The target is a Roadblock/LAMTOR2 domain-containing protein from Capnocytophaga.

Target sequence: MDTNLFETYVKAMHQEVPGFISITVVSTNDGNTIAYEAASNVDNRLSSAFQVEILRQATKALGYVEGLNDKNIERIEIALKEQLHVLFSSKNRQFLVHLILDGTKYNIAITKMLHEKFFKAVEDSYVPSAEEQQTVRRRLFF

Starting minibinder sequence: MKLRRVVIHIDIEFDDGSTVSFRAFFEIFAEENGGPPTPDELALIYAYLLELLRRLGDDADER

Predicted complex (target, then binder):
Amino acid sequence: MDTNLFETYVKAMHQEVPGFISITVVSTNDGNTIAYEAASNVDNRLSSAFQVEILRQATKALGYVEGLNDKNIERIEIALKEQLHVLFSSKNRQFLVHLILDGTKYNIAITKMLHEKFFKAVEDSYVPSAEEQQTVRRRLFF
Amino acid sequence: MKLRRVVIHIDIEFDDGSTVSFRAFFEIFAEENGGPPTPDELALIYAYLLELLRRLGDDADER
């Protein structure tokens, strides 16, 4: 695993994302933190540890809904008091990004664009296998 | 510490651009404060959300 790619990503997001509070990149295999960056001395990694399982359970619950059972979740937005939490799932499903934004300052369209721009190096380095690219079982894979 | 009601708004975007939205409601014992959630409060909120999602998935699976 090339940790420099992830460190570059989280630092770019810290520098450019409006309302940035913190970002955690998590391995979906084991829930471990790959990279963390925060605008202050806050440590939000405890809440990030839940996000892999939240994505898994959301996928499972939506798998029983007609019209949703064949789709892959790309992004989850969770609006709390004065904070927006954004989960980005990587294309190969190996990584989950937990981004926390100030609820009074964020811009989701800009945030999505910057994520796609800065996470591209990671996506290019971790191309899914041919089998994974052909078939993604959103409700059964995580 | 007292019983507080927490409301969470959730939007899910899929790979085809479609979206689903829902709300989750909880009651938790927490300190009153005027600011955003602390890391410990976030962990508590997410533990409740995860349990809710587990119940929804389990109920749907039994049908």

All structures here, and the effects of every sequence change, are computed predictions rather than measurements.

Could changing the binder's glutamate 13 to leucine, phenylalanine 14 to tryptophan and leucine 53 to glycine weaken the interaction with the target? Yes, it is predicted to weaken greatly, so the starting design remains the reference for comparison. There, Glu13 on the binder's first strand forms salt bridges with target Arg75 and Lys112, Phe14 nestles against target Leu62, Leu68 and Ile73, and helical Leu53 meets target Ile54 and Gln57. The variant cannot be placed reliably on the target. Lost charge pairing, an oversized ring or a helix loosened by glycine could each contribute.

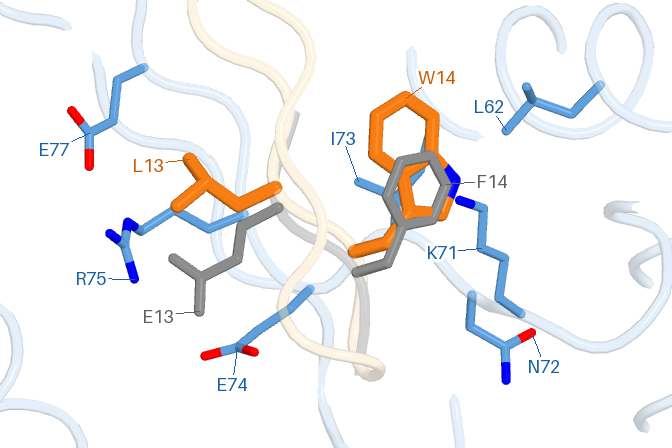
Phenylalanine 14 to tryptophan and glutamate 13 to leucine near target Leu62, Ile73 and Arg75, with old side chains gray, new ones orange and target residues blue. Dashes in these pictures mark polar contacts in a single prediction; the description keeps to bonds found in a majority of the models.

Does the binder gain or lose affinity with aspartate 11 to serine, glutamate 13 to lysine and alanine 43 to leucine? Neither; predicted affinity is conserved, and the reference stands. Ser11 removes a like-charge pairing with target Glu77, Lys13 gives up the salt bridges and meets the positive target Arg75, and helical Leu43 reaches beyond target Leu46 to Ser47 and Phe50. Gains and losses may cancel, while both strand positions keep their backbone hydrogen bonds to the target.

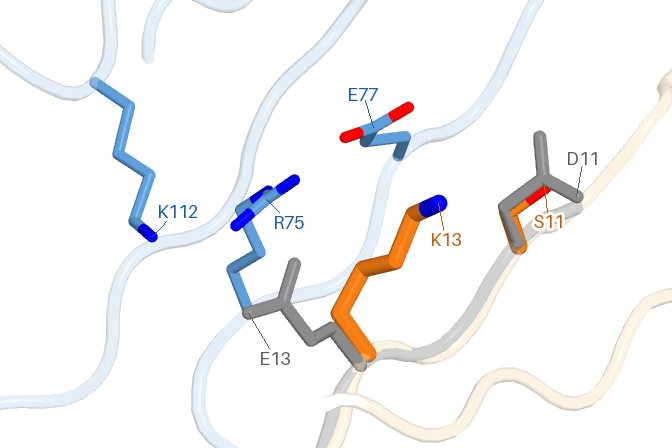
Glutamate 13 to lysine and aspartate 11 to serine, with target Arg75, Glu77 and Lys112.

What do isoleucine 8 to alanine and glutamate 13 to histidine do to affinity? Predicted affinity increases, and this design becomes the reference. His13 hydrogen-bonds to target Arg75 and Glu77 and avoids the old like-charge pairing with target Glu74. A largely neutral ring may suit this patch of mixed charges. On the same strand, Ala8 mostly gives up contact with target Leu80, while binder Arg4 gains a salt bridge to target Glu82. Neither replacement can be credited alone.

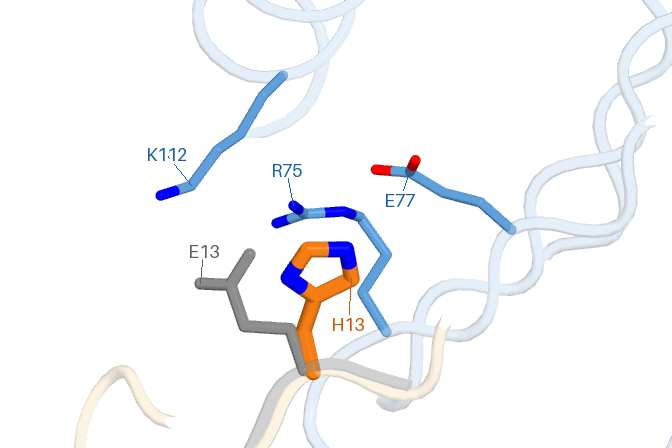
Glutamate 13 to histidine, with target Arg75, Glu77 and Lys112.

Do aspartate 11 to threonine, phenylalanine 14 to histidine and glycine 35 to alanine weaken or strengthen the binder's grip? Neither; the modelled grip is essentially unchanged, and none is kept. Thr11 preserves the backbone bond to target Glu77, and loop position 35 still only grazes target Glu82. His14 loses target Leu62, but binder Val20 picks up that contact, perhaps compensating.

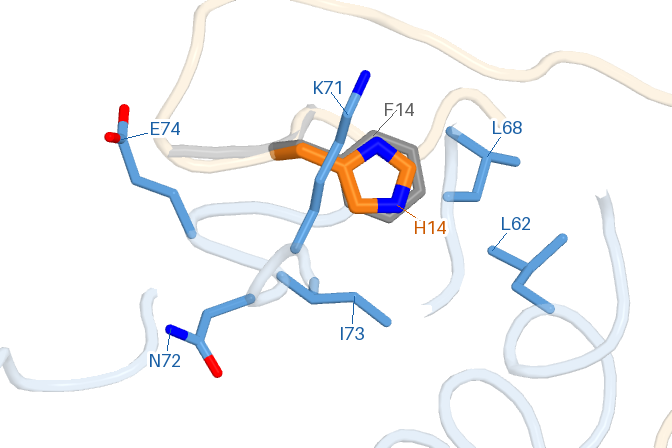
Phenylalanine 14 to histidine, with target Leu62, Leu68 and Ile73.

If aspartate 61 were changed to lysine, would binding suffer? No, binding is predicted to improve, and Lys61 joins the reference. At the end of the binder's helix, Asp61 hydrogen-bonds to target Tyr64, whereas Lys61 simply rests against it, and binder Ala60 eases away. A long, positive side chain can suit an aromatic ring, but the contacts alone do not explain the gain.

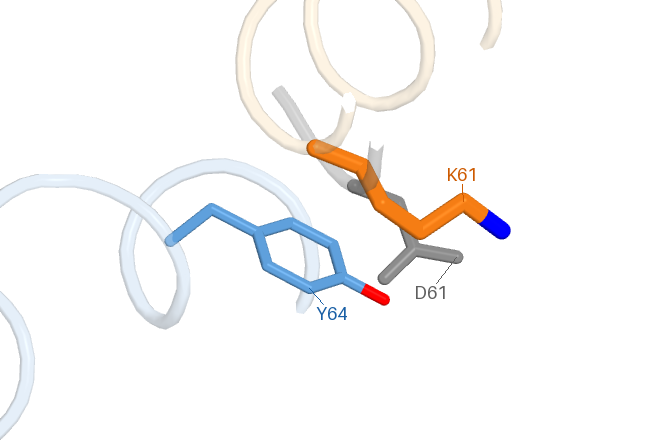
Aspartate 61 to lysine beside target Tyr64.

Could histidine 9 to aspartate and leucine 53 to isoleucine weaken the interaction? Unlikely; it is expected to stay similar, so the reference holds. Strand position 9 bonds to target Ala79 through its backbone, which aspartate does equally well. Ile53 stays against target Ala58 and exchanges target Ile54 for Gln57, apparently an even trade between similar hydrophobic side chains.

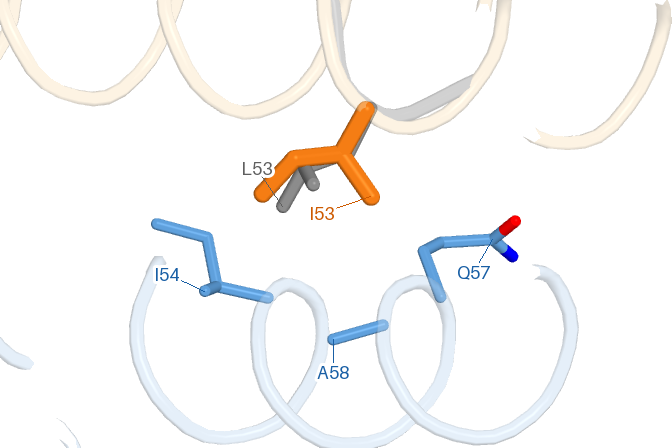
Leucine 53 to isoleucine, with target Ile54, Gln57 and Ala58.

Is affinity gained or lost with isoleucine 10 to asparagine, tyrosine 46 to serine and alanine 60 to tryptophan? The prediction is a large loss, and all are discarded. Tyr46 on the binder's helix lies among target Phe50, Ile54 and Ile78 and hydrogen-bonds to target His85. Little Ser46 retains Phe50 and bonds to target Gln51, but misses the rest. Polar Asn10 also draws back from target Ile78. Trp60 adds contacts with target Ala61, Leu62 and Val65, which probably cannot make up for hollowing out the hydrophobic centre.

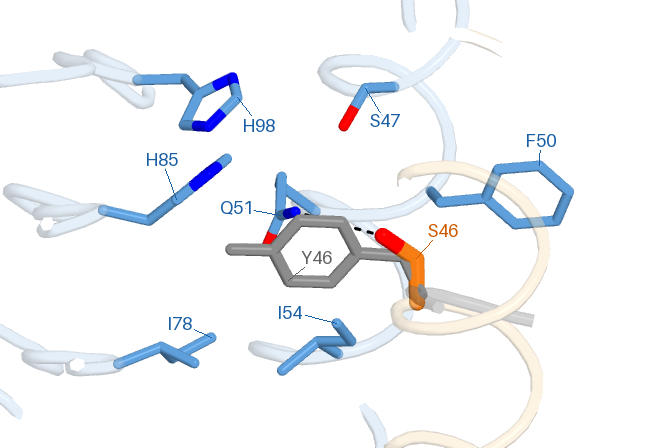
Tyrosine 46 to serine, with target Phe50, Ile54, Ile78 and His85.

How do the loop replacements aspartate 16 to tryptophan and glycine 35 to tyrosine affect affinity? Computed affinity decreases, so the reference stays. Asp16's salt bridge to target Lys71 disappears, and Trp16 finds no lasting partner. Binder Ser18 and Val20 also let go of target Lys71 and Leu68. Tyr35 now touches target Lys81 and Glu82, but bulky rings may fit these loops poorly, especially where glycine provides flexibility.

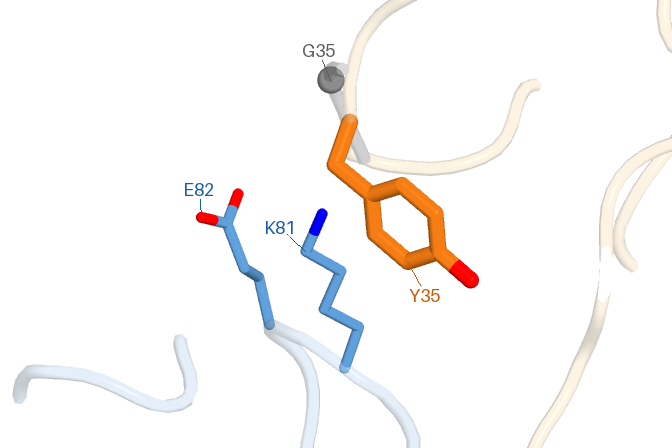
Glycine 35 to tyrosine, with target Lys81 and Glu82.

Would proline 39 to asparagine, leucine 50 to isoleucine and leucine 53 to isoleucine loosen or tighten the grip? They are predicted to tighten it, and all three enter the reference. Early in the binder's helix, Pro39 touches target Val42 and Asp43, whereas Asn39 hydrogen-bonds to the side chain and backbone of target Asn44. Ile50 trades target Gln57 for the more hydrophobic Phe50, and Ile53 again meets target Gln57 and Ala58. Since Ile53 brought no gain in its earlier pairing, the other replacements are likelier sources, though neither is isolated.

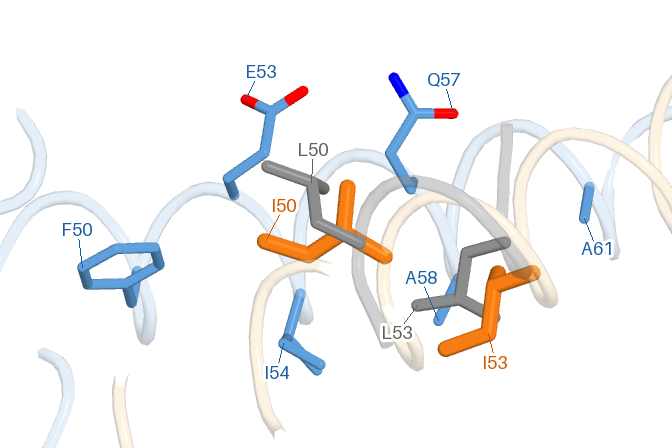
Leucine 50 to isoleucine and leucine 53 to isoleucine, with target Phe50, Ile54, Gln57 and Ala58.

Would binding suffer with valine 7 to phenylalanine, glycine 57 to asparagine and lysine 61 to arginine? Yes, modelled binding suffers, and the reference is retained. Strand position 7 still hardly reaches the target, Arg61 keeps the contact with target Tyr64, and Asn57 adds hydrogen bonds to target Gln57. However, binder Ile53 loses target Ala58, and binder Val20 loses target Leu68. The added bulk at 57 may nudge the helix away, although the cause is uncertain.

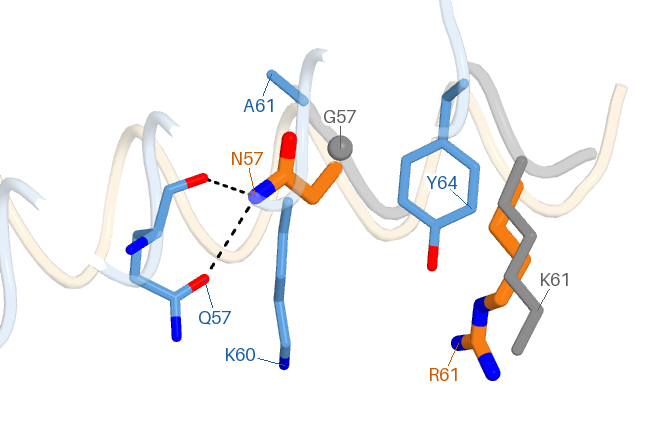
Glycine 57 to asparagine and lysine 61 to arginine, with target Gln57, Ala61 and Tyr64.

Might histidine 9 to aspartate and aspartate 11 to asparagine weaken the interaction? Probably not; it is predicted to stay similar, and neither is adopted. The backbone bonds to target Ala79 and Glu77 persist. Asn11 removes the negative charge beside Glu77 without evident benefit, suggesting that strand pairing matters more here than side-chain charge.

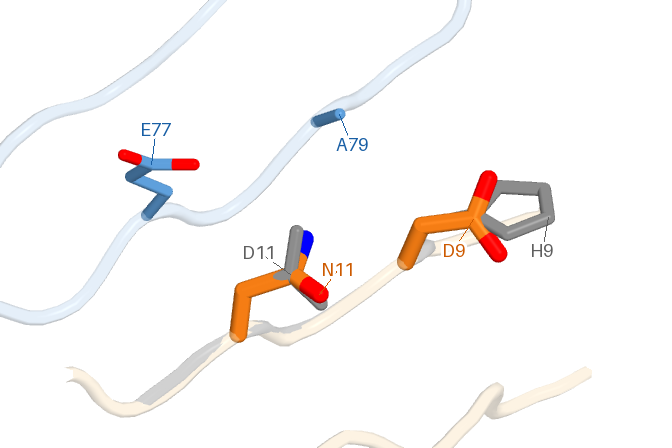
Aspartate 11 to asparagine and histidine 9 to aspartate, with target Glu77 and Ala79.

Does the binder gain or lose affinity when histidine 9 to aspartate and aspartate 11 to asparagine come with aspartate 15 to leucine? Neither; expected affinity is conserved, leaving the reference in place. The strand pairs as before. In the following loop, Leu15 gives up the side-chain hydrogen bond to target Asn72 but keeps the backbone one and touches target Glu74, so that side-chain bond seems dispensable.

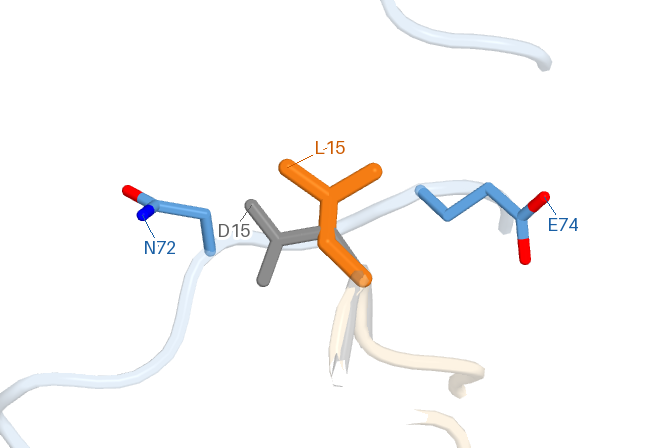
Aspartate 15 to leucine, with target Asn72 and Glu74.

What is the effect of aspartate 11 to asparagine with arginine 54 to lysine? There is no discernible effect on predicted affinity, and the reference continues. Asn11 keeps its backbone bond and leans against target Glu77. On the helix, Lys54 lies against target Gln57 just as arginine does, as might be expected of another long, positive side chain.

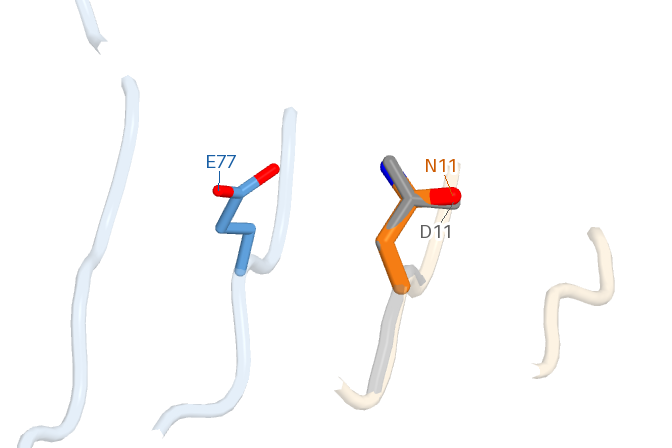
Aspartate 11 to asparagine beside target Glu77.

Do histidine 13 to tyrosine, phenylalanine 14 to alanine and asparagine 39 to aspartate weaken or strengthen the grip? Neither; the computed grip is about the same, and none is carried forward. Tyr13 covers target Arg75 and Glu77 without histidine's side-chain hydrogen bonds. Ala14 abandons target Leu62 and Leu68, and Asp39 swaps the bonds to target Asn44 for one to the backbone of target Arg45. The particular bonds made by His13 and Asn39 therefore look nonessential.

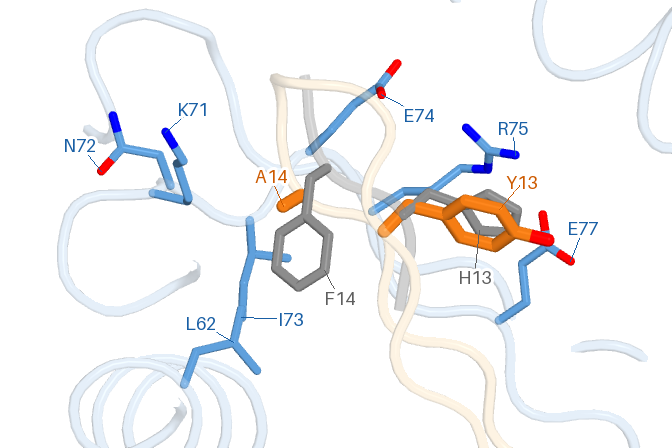
Histidine 13 to tyrosine and phenylalanine 14 to alanine, with target Leu62, Ile73, Arg75 and Glu77.

With aspartate 11 to asparagine and phenylalanine 14 to alanine, would binding suffer? No, it is predicted to hold steady, and the reference remains. Asn11 still pairs with target Glu77, while Ala14 only skims the surface phenylalanine covered. Binder Asp16 and Ser18 lose their bonds to target Lys71, and binder Val20 leaves target Leu68. Those losses alone thus seem insufficient to explain the earlier decline with Trp16 and Tyr35.

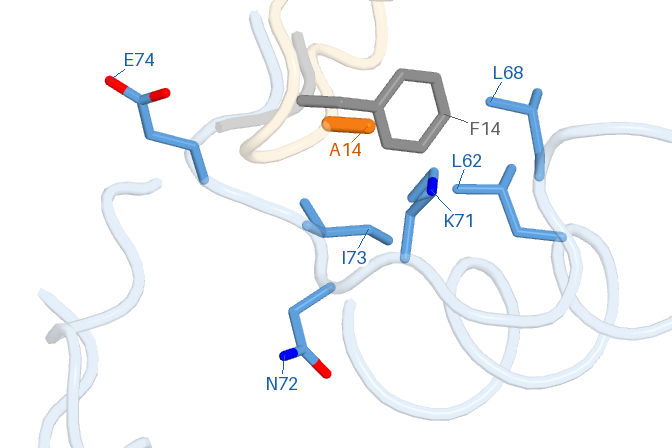
Phenylalanine 14 to alanine, with target Leu62, Leu68 and Lys71.

Could isoleucine 10 to leucine and aspartate 15 to glutamate weaken the interaction? Unlikely; the modelled interaction stays similar, so neither is kept. Leu10 preserves the hydrophobic contact with target Ile78. The longer Glu15 exchanges a side-chain hydrogen bond to target Asn72 for a salt bridge with target Arg93, apparently without net gain.

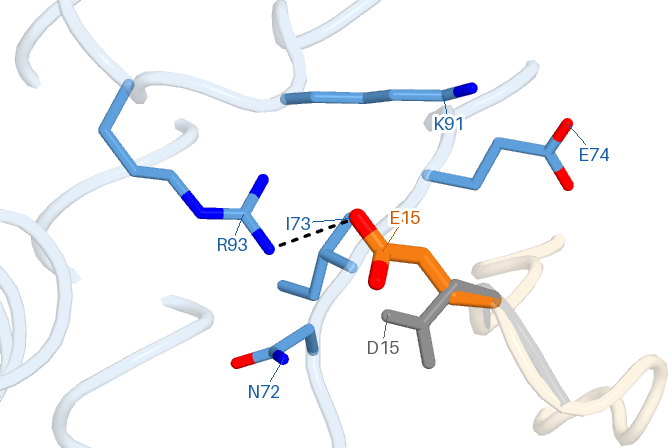
Aspartate 15 to glutamate, with target Asn72, Glu74 and Arg93.

Does phenylalanine 14 to alanine, on its own, gain or lose affinity? Neither; predicted affinity is conserved, and the reference keeps Phe14. The ring's contacts with target Leu62 and Leu68 vanish, as does binder Ser18's bond to target Lys71. Although Phe14 touches a broad surface, this isolated replacement suggests that it contributes little in this design.

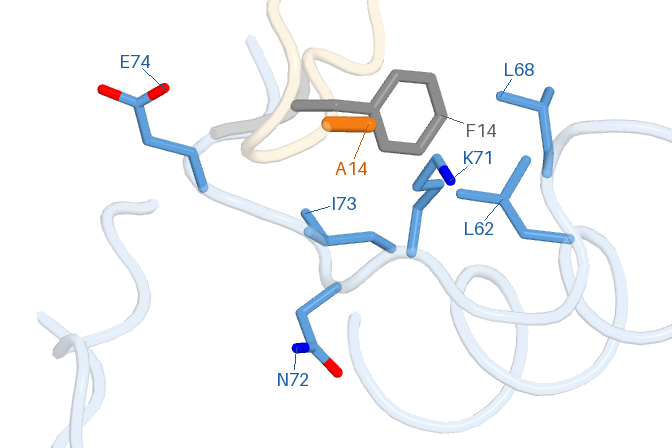
Phenylalanine 14 to alanine, with target Leu62, Leu68 and Ile73.

How does affinity respond to tyrosine 46 to leucine and isoleucine 53 to arginine? Predicted affinity decreases sharply, and both are dropped. Leu46 stays with target Phe50 and Ile54 but loses target Ile78 and the hydrogen bonds to target His85 and His98. Arg53 leaves target Ala58 for Lys60, Ala61 and Tyr64, and the binder shifts. Both rounds that remove Tyr46 fare much worse, which points to its ring and hydroxyl as an anchor, though neither tests it alone.

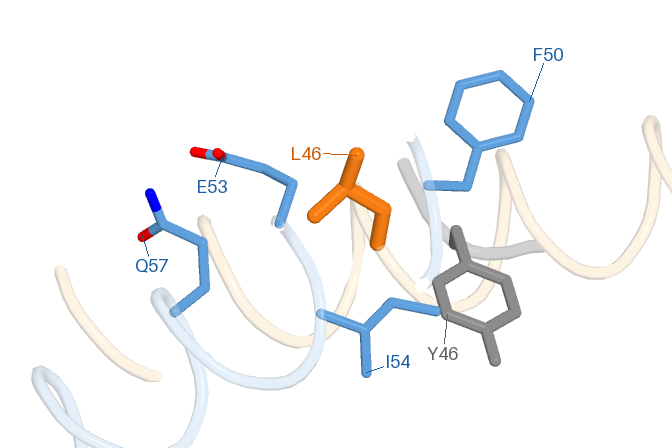
Tyrosine 46 to leucine, with the old binder laid onto the new pose beside target Phe50, Glu53, Ile54 and Gln57.

Does isoleucine 12 to leucine loosen or tighten the grip? Neither; the expected grip is essentially unchanged, and Ile12 stays. Leu12 loses target Ile73 but still reaches from the strand to target Leu62 and Ile76, so either hydrophobic shape seems adequate.

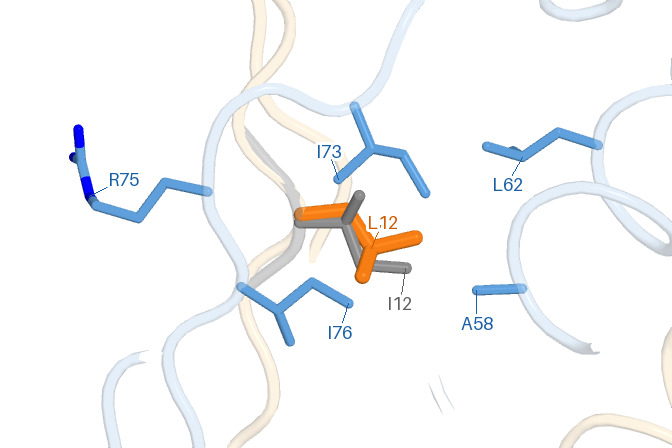
Isoleucine 12 to leucine, with target Leu62, Ile73 and Ile76.

The best design overall carries isoleucine 8 to alanine, glutamate 13 to histidine, proline 39 to asparagine, leucine 50 to isoleucine, leucine 53 to isoleucine and aspartate 61 to lysine. It is predicted to bind far better than the start, with a confidently modelled interface.

Final sequence: MKLRRVVAHIDIHFDDGSTVSFRAFFEIFAEENGGPPTNDELALIYAYLIELIRRLGDDAKER

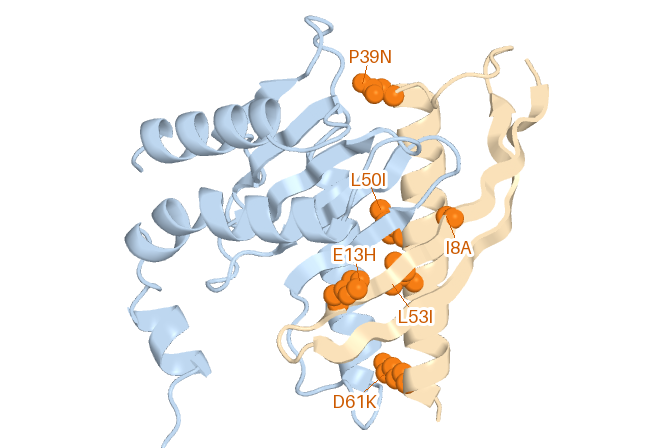
The final complex, with the target pale blue, the binder pale orange and side chains that differ from the start as orange spheres.

For this target, the predictions favor a binder strand paired backbone to backbone along target Glu74 to Ala79, with isoleucine or leucine at binder positions 10 and 12. Beside it, they favor a helix with Tyr46 set among target Phe50, Ile54 and Ile78 and bonded to target His85 and His98, supported by aliphatic side chains at binder 50 and 53. Around this core, they prefer lysine to aspartate at 61, against target Tyr64, and accommodate a ring at 13 and a small polar side chain at 39. Binder positions 9, 11 and 15 tolerate varied side chains, and 14 can shrink to alanine.

The predictions argue against replacing Tyr46, making position 10 polar, putting glycine or arginine at 53, and adding bulk at 14, 16, 35 or 57, though each warning rests on replacements made in combination.